Redesigning a nanobody against a laccase domain-containing protein

A loop arginine of the target, met by both the first and second binding loops (CDR1 and CDR2) of the starting nanobody, marks this site on a laccase domain-containing protein from a Cloacimonadota bacterium.

Target sequence: MKTWLHLGEKTPDYRRVMSAQDDIRIGGKIIPKGRTVIAEQIAGAGIHVCSEADGGAGWGDHSQIAGVDALITSVPGQYLLVRTADCYPVLLQDAQNRAVAAIHSGREGTRLNIVGKTVRVLQDEYGILPAEITAHIGAGICARHYEVDEATWESFNTSLKEMGCAADAAPAGSRHLDLRLAIFRQLIAAGIPFYDIEQQFVCTLESAVHHSYRRDRTSNRQMNLIGLEYE

Starting nanobody: QVQLQESGGGLVQPGGSLRLSCAASGSTSDIDEMGWYRQAPGKQREQVATITILGRTDYADSVKGRFTISRDNAKNTVYLQMNSLKPEDTAVYYCNANWAVMMDVFKESWGQGTQVTVSS

Modelled complex:
């Protein structure tokens, strides 16, 4: 088994692929829609461990995986898709290729520690130790551009402090959230070594090659994928 | 709730023009993006053109240079000017409106569709 992953940009666009007949094309690679699983992404902390029968969920008449923002699979030839435009995609890779995870970590998912919970599920379901995981943090909105209301700011930072993952290094009185730093600290707290956390350090709002809802009010989304492949 | 009403479809000869309109009513203040999709017989619905409340547009490659989407925010109406029509443009054209509940979580509403037929 080997792992394949892709942290998306504007092309391919989720909305266009969803409304097309063709399979997913990324570079020279073609990924069958029938081998891909899509989360509903309700801005929560729900996690689904996929089975063979979940292949194709979210395409055509098949429903997305309801109520979740994270997916895990151990099924060979199955791919997990999470979509983003400012929220953070986090992909988890196992050193022994036993399972993979795809996580949508936005404001509420980060407040609820979806990434830490997903690491826990990988350990509980597969015996995968956090030290055996490589995490990939994709592009998302940076702290400079993510101002929120005071109640949201207070709720988020209170939750992060309670879990020992404070990410409010902005000057006092700032109502900006740093989701990337919070996610990084949550992965560290979950036991992933810092040298196994890969980060793109790309702000979607500032990047011309990424979709950003805050910038454009668009429904277009990056496609972020991870899958297990036969060698 | 957002309700969408399309108009302007019809029969036209190749090389002709049509202008589609879509009026939105109901809870329209939250709408982030409107657009046109089309579905030919035996095919899945495909994106044709979209426009955000900020005026940013996106077009399918097959219609670039021939179709123009525009928006009248005061009337909550979008228009699709279709020029140089070809038989392969024959489809039911659907209006779509969408809005974010959260940054990556959105809802959408669909119109009932208007038939465009391009034949000699």
């Amino acid at each position: 088994m080997k792992t394949w992953l892709h942290l998306g940009e504007k092309t391919p666009d989720y909305r266009r692929v969803m409304s097309a007949q063709d399979d997913i094309r990324i570079g020279g690679k073609i990924i069958p829609k029938g081998r891909t699983v899509i989360a509903e992404q309700i801005a929560g902390a729900g996690i689904h461990v996929c089975s063979e029968a979940d292949g194709g969920a979210g395409w055509g008449d098949h429903s997305q995986i309801a109520g979740v923002d994270a997916l895990i699979t151990s099924v060979p030839g199955q791919y997990l898709l999470v979509r983003t435009a400012d929220c953070y995609p986090v992909l988890l890779q196992d050193a022994q290729n036993r399972a993979v995870a795809a996580i949508h970590s936005g404001r509420e998912g980060t407040r609820l520690n979806i990434v830490g919970k997903t690491v826990r599920v990988l350990q509980d379901e597969y015996g995968i130790l956090p030290a055996e995981i490589t995490a990939h943090i994709g592009a998302g909105i940076c702290a400079r551009h993510y101002e929120v209301d005071e109640a949201t700011w207070e709720s988020f930072n209170t939750s992060l402090k309670e879990m020992g993952c404070a990410a409010d290094a902005a000057p006092a009185g700032s109502r900006h959230l740093d989701l990337r730093l919070a996610i990084f600290r949550q992965l560290i707290a979950a036991g992933i070594p810092f040298y196994d956390i890969e980060q793109q350090f790309v702000c979607t709002l500032e990047s011309a090659v990424h979709h950003s809802y805050r910038r454009d009010r668009t429904s277009n989304r990056q496609m972020n994928l991870i899958g297990l492949e036969y060698e | 709730q957002v309700q969408l009403q399309e108009s302007g479809g019809g029969l036209v000869q190749p090389g002709g023009s049509l202008r589609l309109s879509c009026a939105a009513s109901g809870s329209t203040s939250d709408i982030d993006e409107m657009g046109w999709y089309r579905q030919a017989p035996g095919k899945q619905r495909e994106q044709v053109a979209t426009i955000t409340i900020l005026g940013r547009t996106d077009y399918a490659d097959s219609v670039k240079g021939r179709f123009t989407i525009s928006r009248d925010n005061a009337k909550n109406t979008v228009y699709l000017q279709m020029n140089s029509l070809k038989p392969e443009d024959t489809a039911v054209y659907y209006c779509n409106a969408n809005w974010a509940v959260m940054m990556d979580v959105f809802k959408e509403s669909w119109g009932q569709g208007t038939q465009v037929t391009v034949s000699s």

All structures and binding changes here are computed predictions, unconfirmed by experiment. Numbering runs sequentially along each chain, not by an antibody scheme. Each round makes replacements in the reference, the best nanobody so far.

What does Asp104Trp do in CDR3? It is predicted to weaken binding. The aspartate rests against target Cys87 and hydrogen-bonds to target His104. Tryptophan touches target Asp86 and Cys87 but loses that bond, while binder Met103 parts from target Asp86 and Tyr146. The bulky ring may be displacing its neighbor.

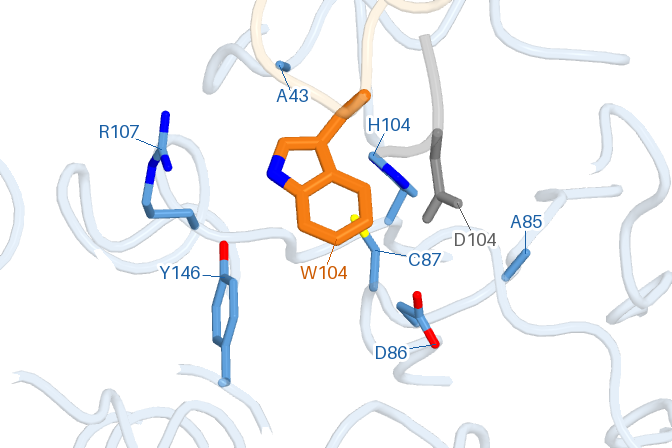
Asp104Trp, with the old side chain gray, the new one orange, and target residues including Asp86, Cys87 and His104 blue. Dashes in these pictures mark polar contacts in a single prediction; a bond that most other predictions lack is treated as absent in the text.

How does Asp58Glu in CDR2 fare? The prediction is about level, so the reference stays. The longer acid keeps a hydrogen bond to target Asn220 but gives up the salt bridge to target Arg16, suggesting that this bridge adds little on balance.

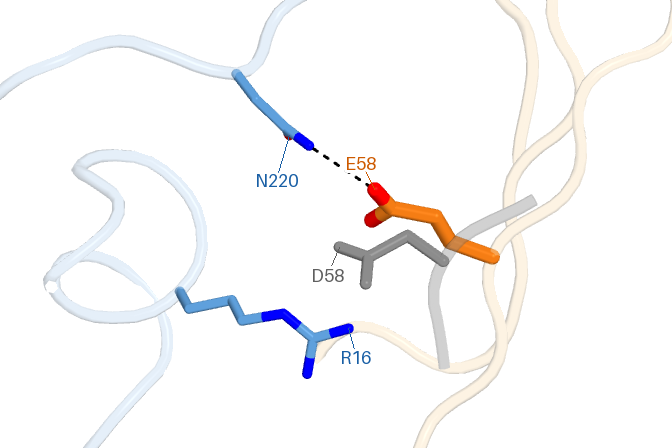
Asp58Glu beside target Arg16 and Asn220.

What follows from Leu54Glu, also in CDR2? The variant is expected to be a far weaker binder. Leucine lies against target Asp216 and Arg217. An acid might sacrifice that packing and repel Asp216, but the variant cannot be placed reliably on the target, so this is conjecture.

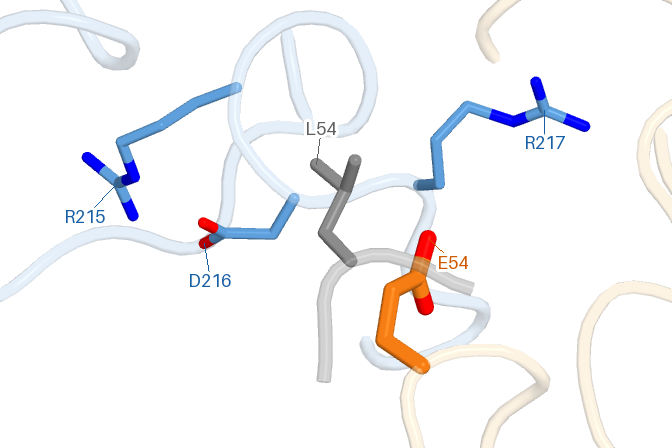
Leu54Glu with target Arg215, Asp216 and Arg217.

How does Asp104Ile compare with the reference? It comes out behind in the prediction. Isoleucine meets target Ala43 in place of Cys87 and His104, and its side chain cannot hydrogen-bond. Binder Phe106 gains contact with target Ser219, but binder Met103 again loses target Asp86. Nonpolar contact seems a poor substitute for the acid.

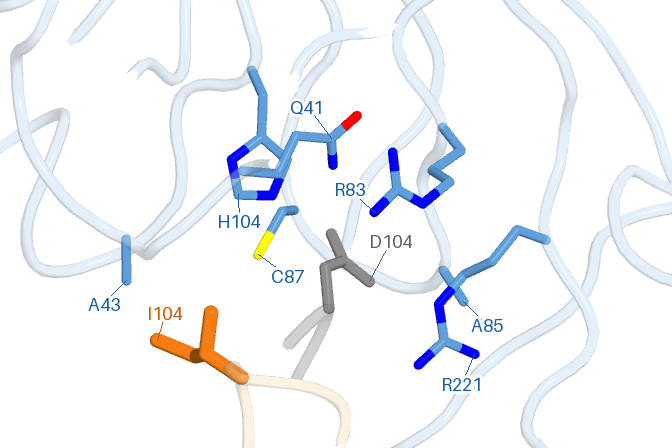
Asp104Ile among target residues including Ala43, Cys87 and His104.

What happens when Arg56Glu reverses a charge in CDR2? Predicted binding is essentially unchanged, and arginine stays. Its packing and salt bridge with target Asp216 give way to an acid close to that same acid. The contacts alone would suggest a penalty, so the original bridge may be worth little.

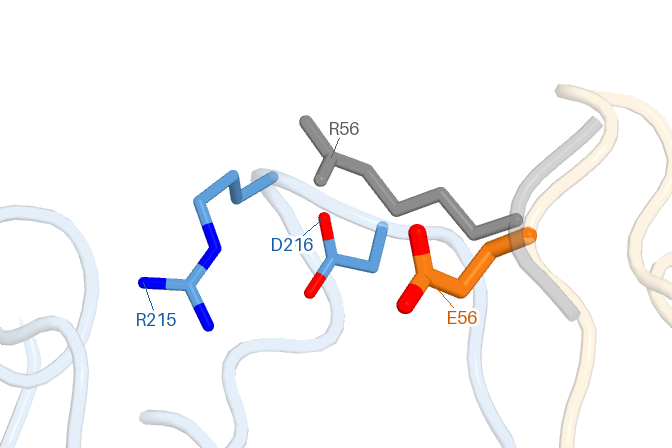
Arg56Glu near target Arg215 and Asp216.

What is the effect of Glu33Gln+Ile53Met, spanning CDR1 and CDR2? The predicted effect is strongly negative. In the reference, the glutamate hydrogen-bonds to target Ser219 and the isoleucine leans on target Arg217. No trustworthy model of the new complex emerges, and the cost cannot be assigned to either replacement.

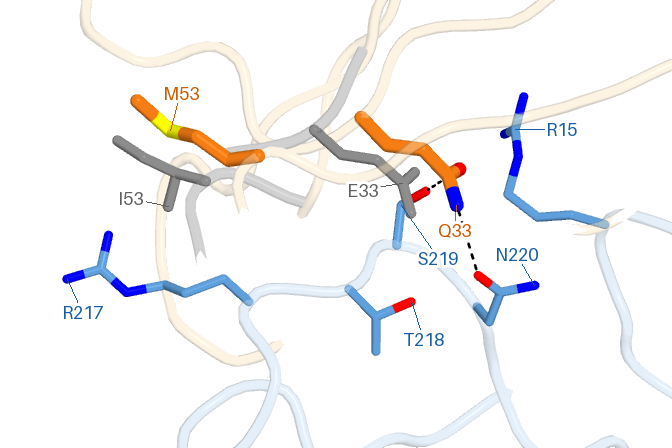
Glu33Gln+Ile53Met with target residues including Arg217, Thr218 and Ser219.

Where does Phe106Asp in CDR3 land? It scores far below the reference in the prediction. The phenylalanine only grazes target Arg15, Ser219 and Arg221, and the variant's placement is uncertain, so contacts do not explain the drop. Perhaps the ring helps CDR3 hold its shape.

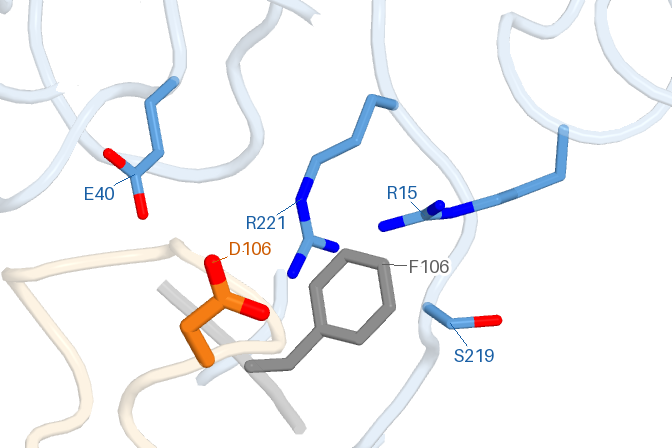
Phe106Asp with target Arg15, Glu40, Ser219 and Arg221.

What about Asn98Thr in the same loop? It is predicted to strengthen binding and joins the reference. Asparagine merely brushes target Arg15 and Ser219, whereas threonine settles against Ser219. Its compact, branched side chain probably fits this space more closely.

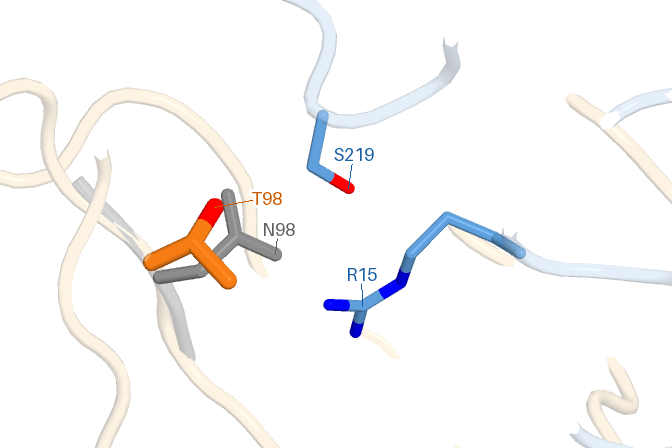
Asn98Thr beside target Arg15 and Ser219.

How does Ile53Tyr affect the design? The result is expected to be a weaker binder. Either side chain touches target Arg217, but with tyrosine, binder Thr52 loses its hydrogen bond to the backbone of target Asp216, and binder Leu54 leaves Arg217. The larger ring appears to unsettle CDR2.

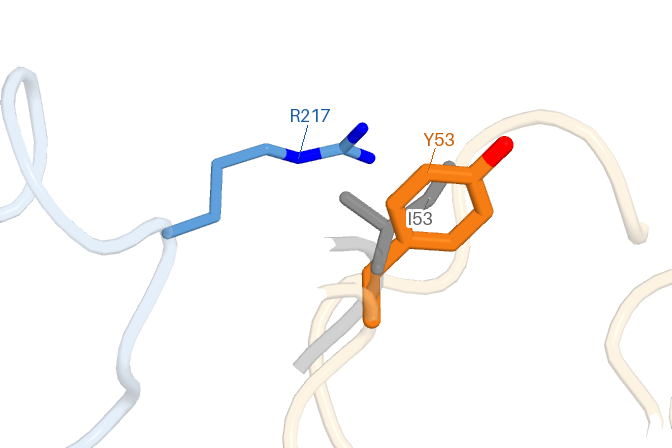
Ile53Tyr next to target Arg217.

What comes of Asp32Trp+Val105Leu, in CDR1 and CDR3? The pair comes out far behind in the prediction. The aspartate hydrogen-bonds to target Tyr213 and forms a salt bridge with target Arg217, while the valine nestles against target Ile42 and Ala43. Lost charge or added bulk could be responsible, but the variant has no dependable modelled position and neither replacement is tested alone.

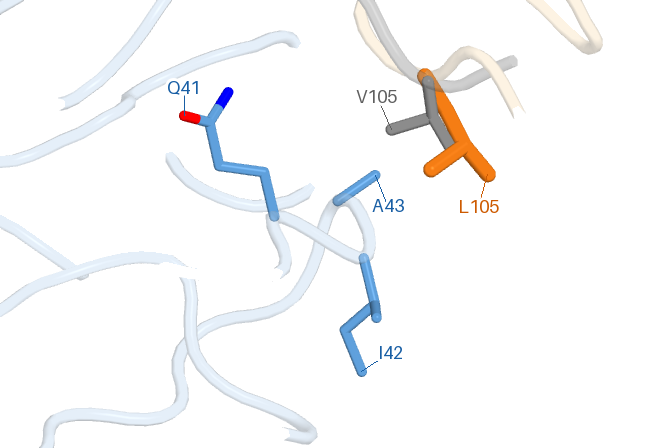
Val105Leu with target Gln41, Ile42 and Ala43.

Which way does Asp104His move binding? The predicted effect is negative. In the current reference, the aspartate hydrogen-bonds to target His104 and the backbone of target Ala85 and Cys87. Histidine touches target Ala43, Cys87 and His104 without those bonds. Binder Phe106 gains target Tyr213, but binder Met102 and Met103 lose target Ala43 and Asp86, respectively. Polarity alone apparently cannot replace a carboxylate here.

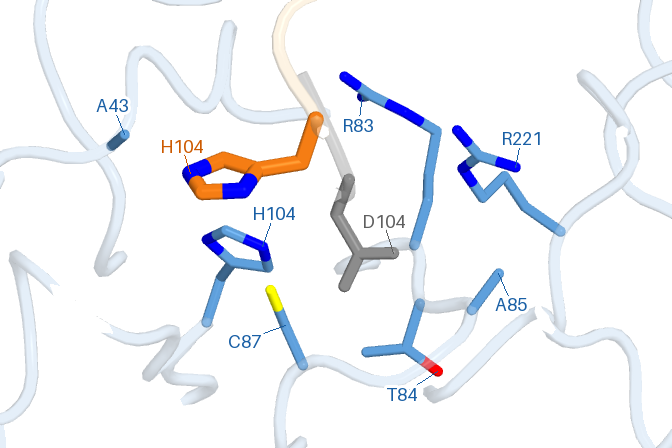
Asp104His among target residues including Ala85, Cys87 and His104.

What does Glu33Thr do in CDR1? It is predicted to weaken binding. The hydrogen bond to target Ser219 is exchanged for one to the backbone of target Arg217. Glutamate's reach, or its charge near an arginine-rich surface, may make the original arrangement preferable.

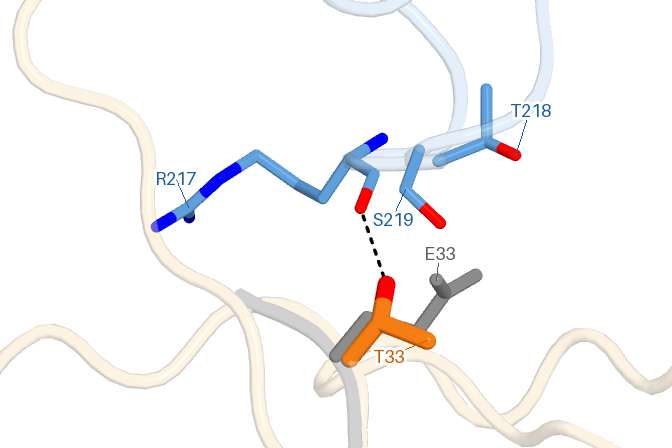
Glu33Thr with target Arg217, Thr218 and Ser219.

How does Met103Ile+Asp104Trp perform? It scores below the reference in the prediction. Methionine touches target Asp86, Cys87, Ile141, Tyr146 and Tyr213, of which isoleucine keeps only Tyr213. Tryptophan spreads across target Ala43, Cys87, His104, Gly106 and Arg107 but lacks the aspartate's hydrogen bonds. Binder Met102 and Phe106 also lose target Ala43 and Arg221, respectively. The outcome agrees with the earlier tryptophan round, leaving isoleucine's share unclear.

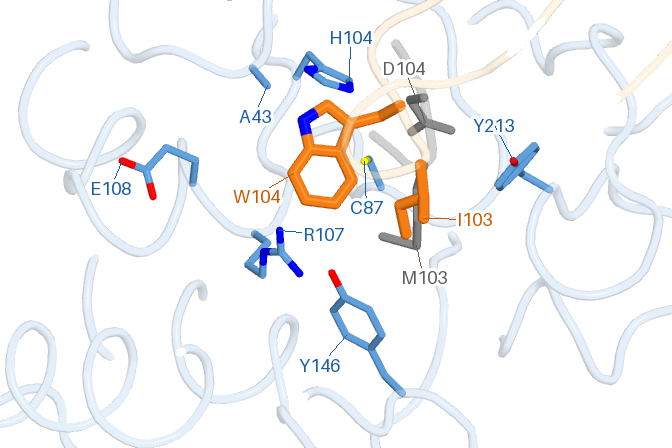
Met103Ile+Asp104Trp with target residues including Cys87, His104, Arg107 and Tyr213.

And Met103Glu+Asp104Glu at the same positions? This pair comes out ahead in the prediction and is carried forward. Binder Glu103 gives up most of methionine's packing, keeping target Tyr213, but forms a salt bridge with target Arg214. Binder Glu104 lies along target Ala43, Cys87, Gly106 and Arg107, trading the aspartate's hydrogen bonds for new ones to the backbone of target Arg107 and Glu108. Binder Met102 and Phe106 lose the same contacts as in the previous round. The new polar interactions plausibly outweigh the lost packing, though neither replacement can take sole credit.

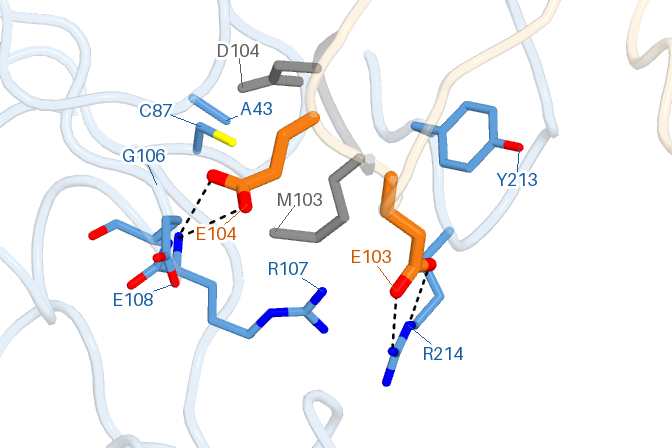
Met103Glu+Asp104Glu with target residues including Arg107, Glu108, Tyr213 and Arg214.

What results from Arg56Leu? The variant is expected to be a stronger binder and becomes the reference. Leucine still rests on target Asp216, without the salt bridge, and elsewhere binder Glu104 gains a salt bridge to target Arg107. Since glutamate at position 56 makes little difference in an earlier reference, the benefit may come from a compact nonpolar side chain more than from removing positive charge.

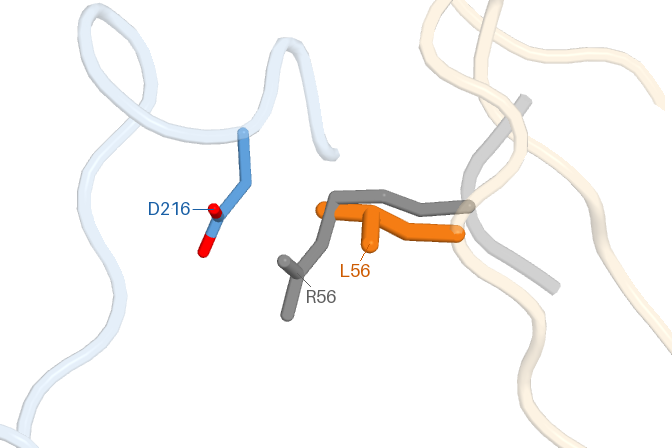
Arg56Leu beside target Asp216.

How does the design respond to Leu54Pro? The predicted effect is negative. Proline retains contact with target Asp216 and Arg217, but binder Thr52 now touches Arg217 while binder Ile53 no longer does. Proline's constrained backbone may be reshaping CDR2.

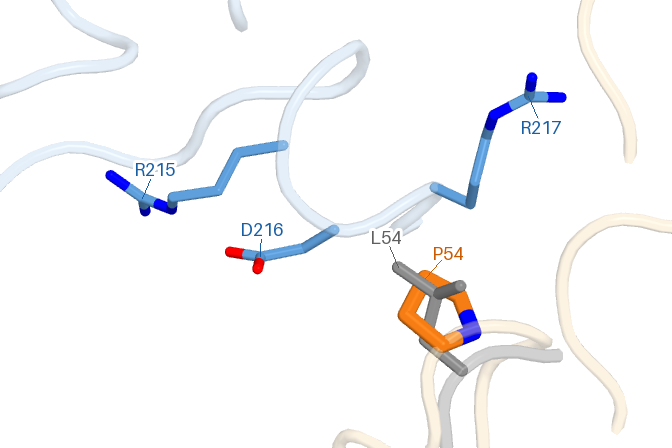
Leu54Pro with target Arg215, Asp216 and Arg217.

The best design overall carries Arg56Leu+Asn98Thr+Met103Glu+Asp104Glu. It is expected to be a far stronger binder than the start, and its interface is modelled with confidence.

Final sequence: QVQLQESGGGLVQPGGSLRLSCAASGSTSDIDEMGWYRQAPGKQREQVATITILGLTDYADSVKGRFTISRDNAKNTVYLQMNSLKPEDTAVYYCNATWAVMEEVFKESWGQGTQVTVSS

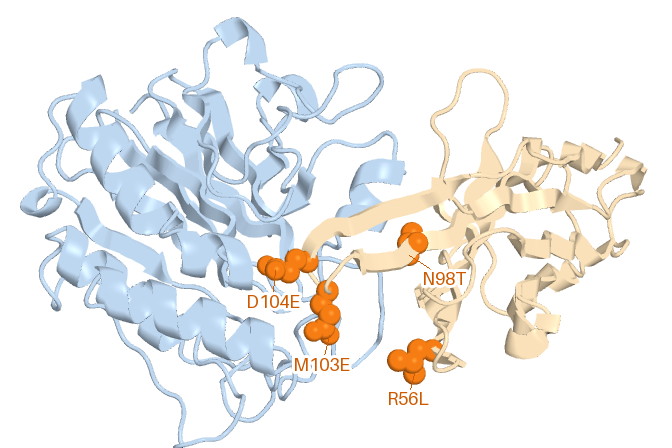
The whole final complex, with the target pale blue, the binder pale orange and the side chains that differ from the start as orange spheres.

Against this target, the predictions favor well-placed acids facing its arginines. Binder Asp32, Glu103, Glu104 and Glu108 pair with target Arg217, Arg214, Arg107 and Arg15, respectively, while binder Glu33 hydrogen-bonds to target Ser219. Not every salt bridge seems to count: binder position 58 accepts either acid, and position 56 does better with leucine than with either charged residue tried.

They also favor close packing, with binder Ile53, Leu54 and Leu56 over target Asp216 and Arg217, and binder Thr98 and Phe106 against target Ser219. Binder Val105 stays on target Ile42 and Ala43. The changes to avoid in the binder, on these predictions, are a non-acidic residue at 104, threonine at 33, tyrosine at 53, proline at 54 and, especially, an acid in place of Leu54 or Phe106 or the pairs Glu33Gln+Ile53Met and Asp32Trp+Val105Leu.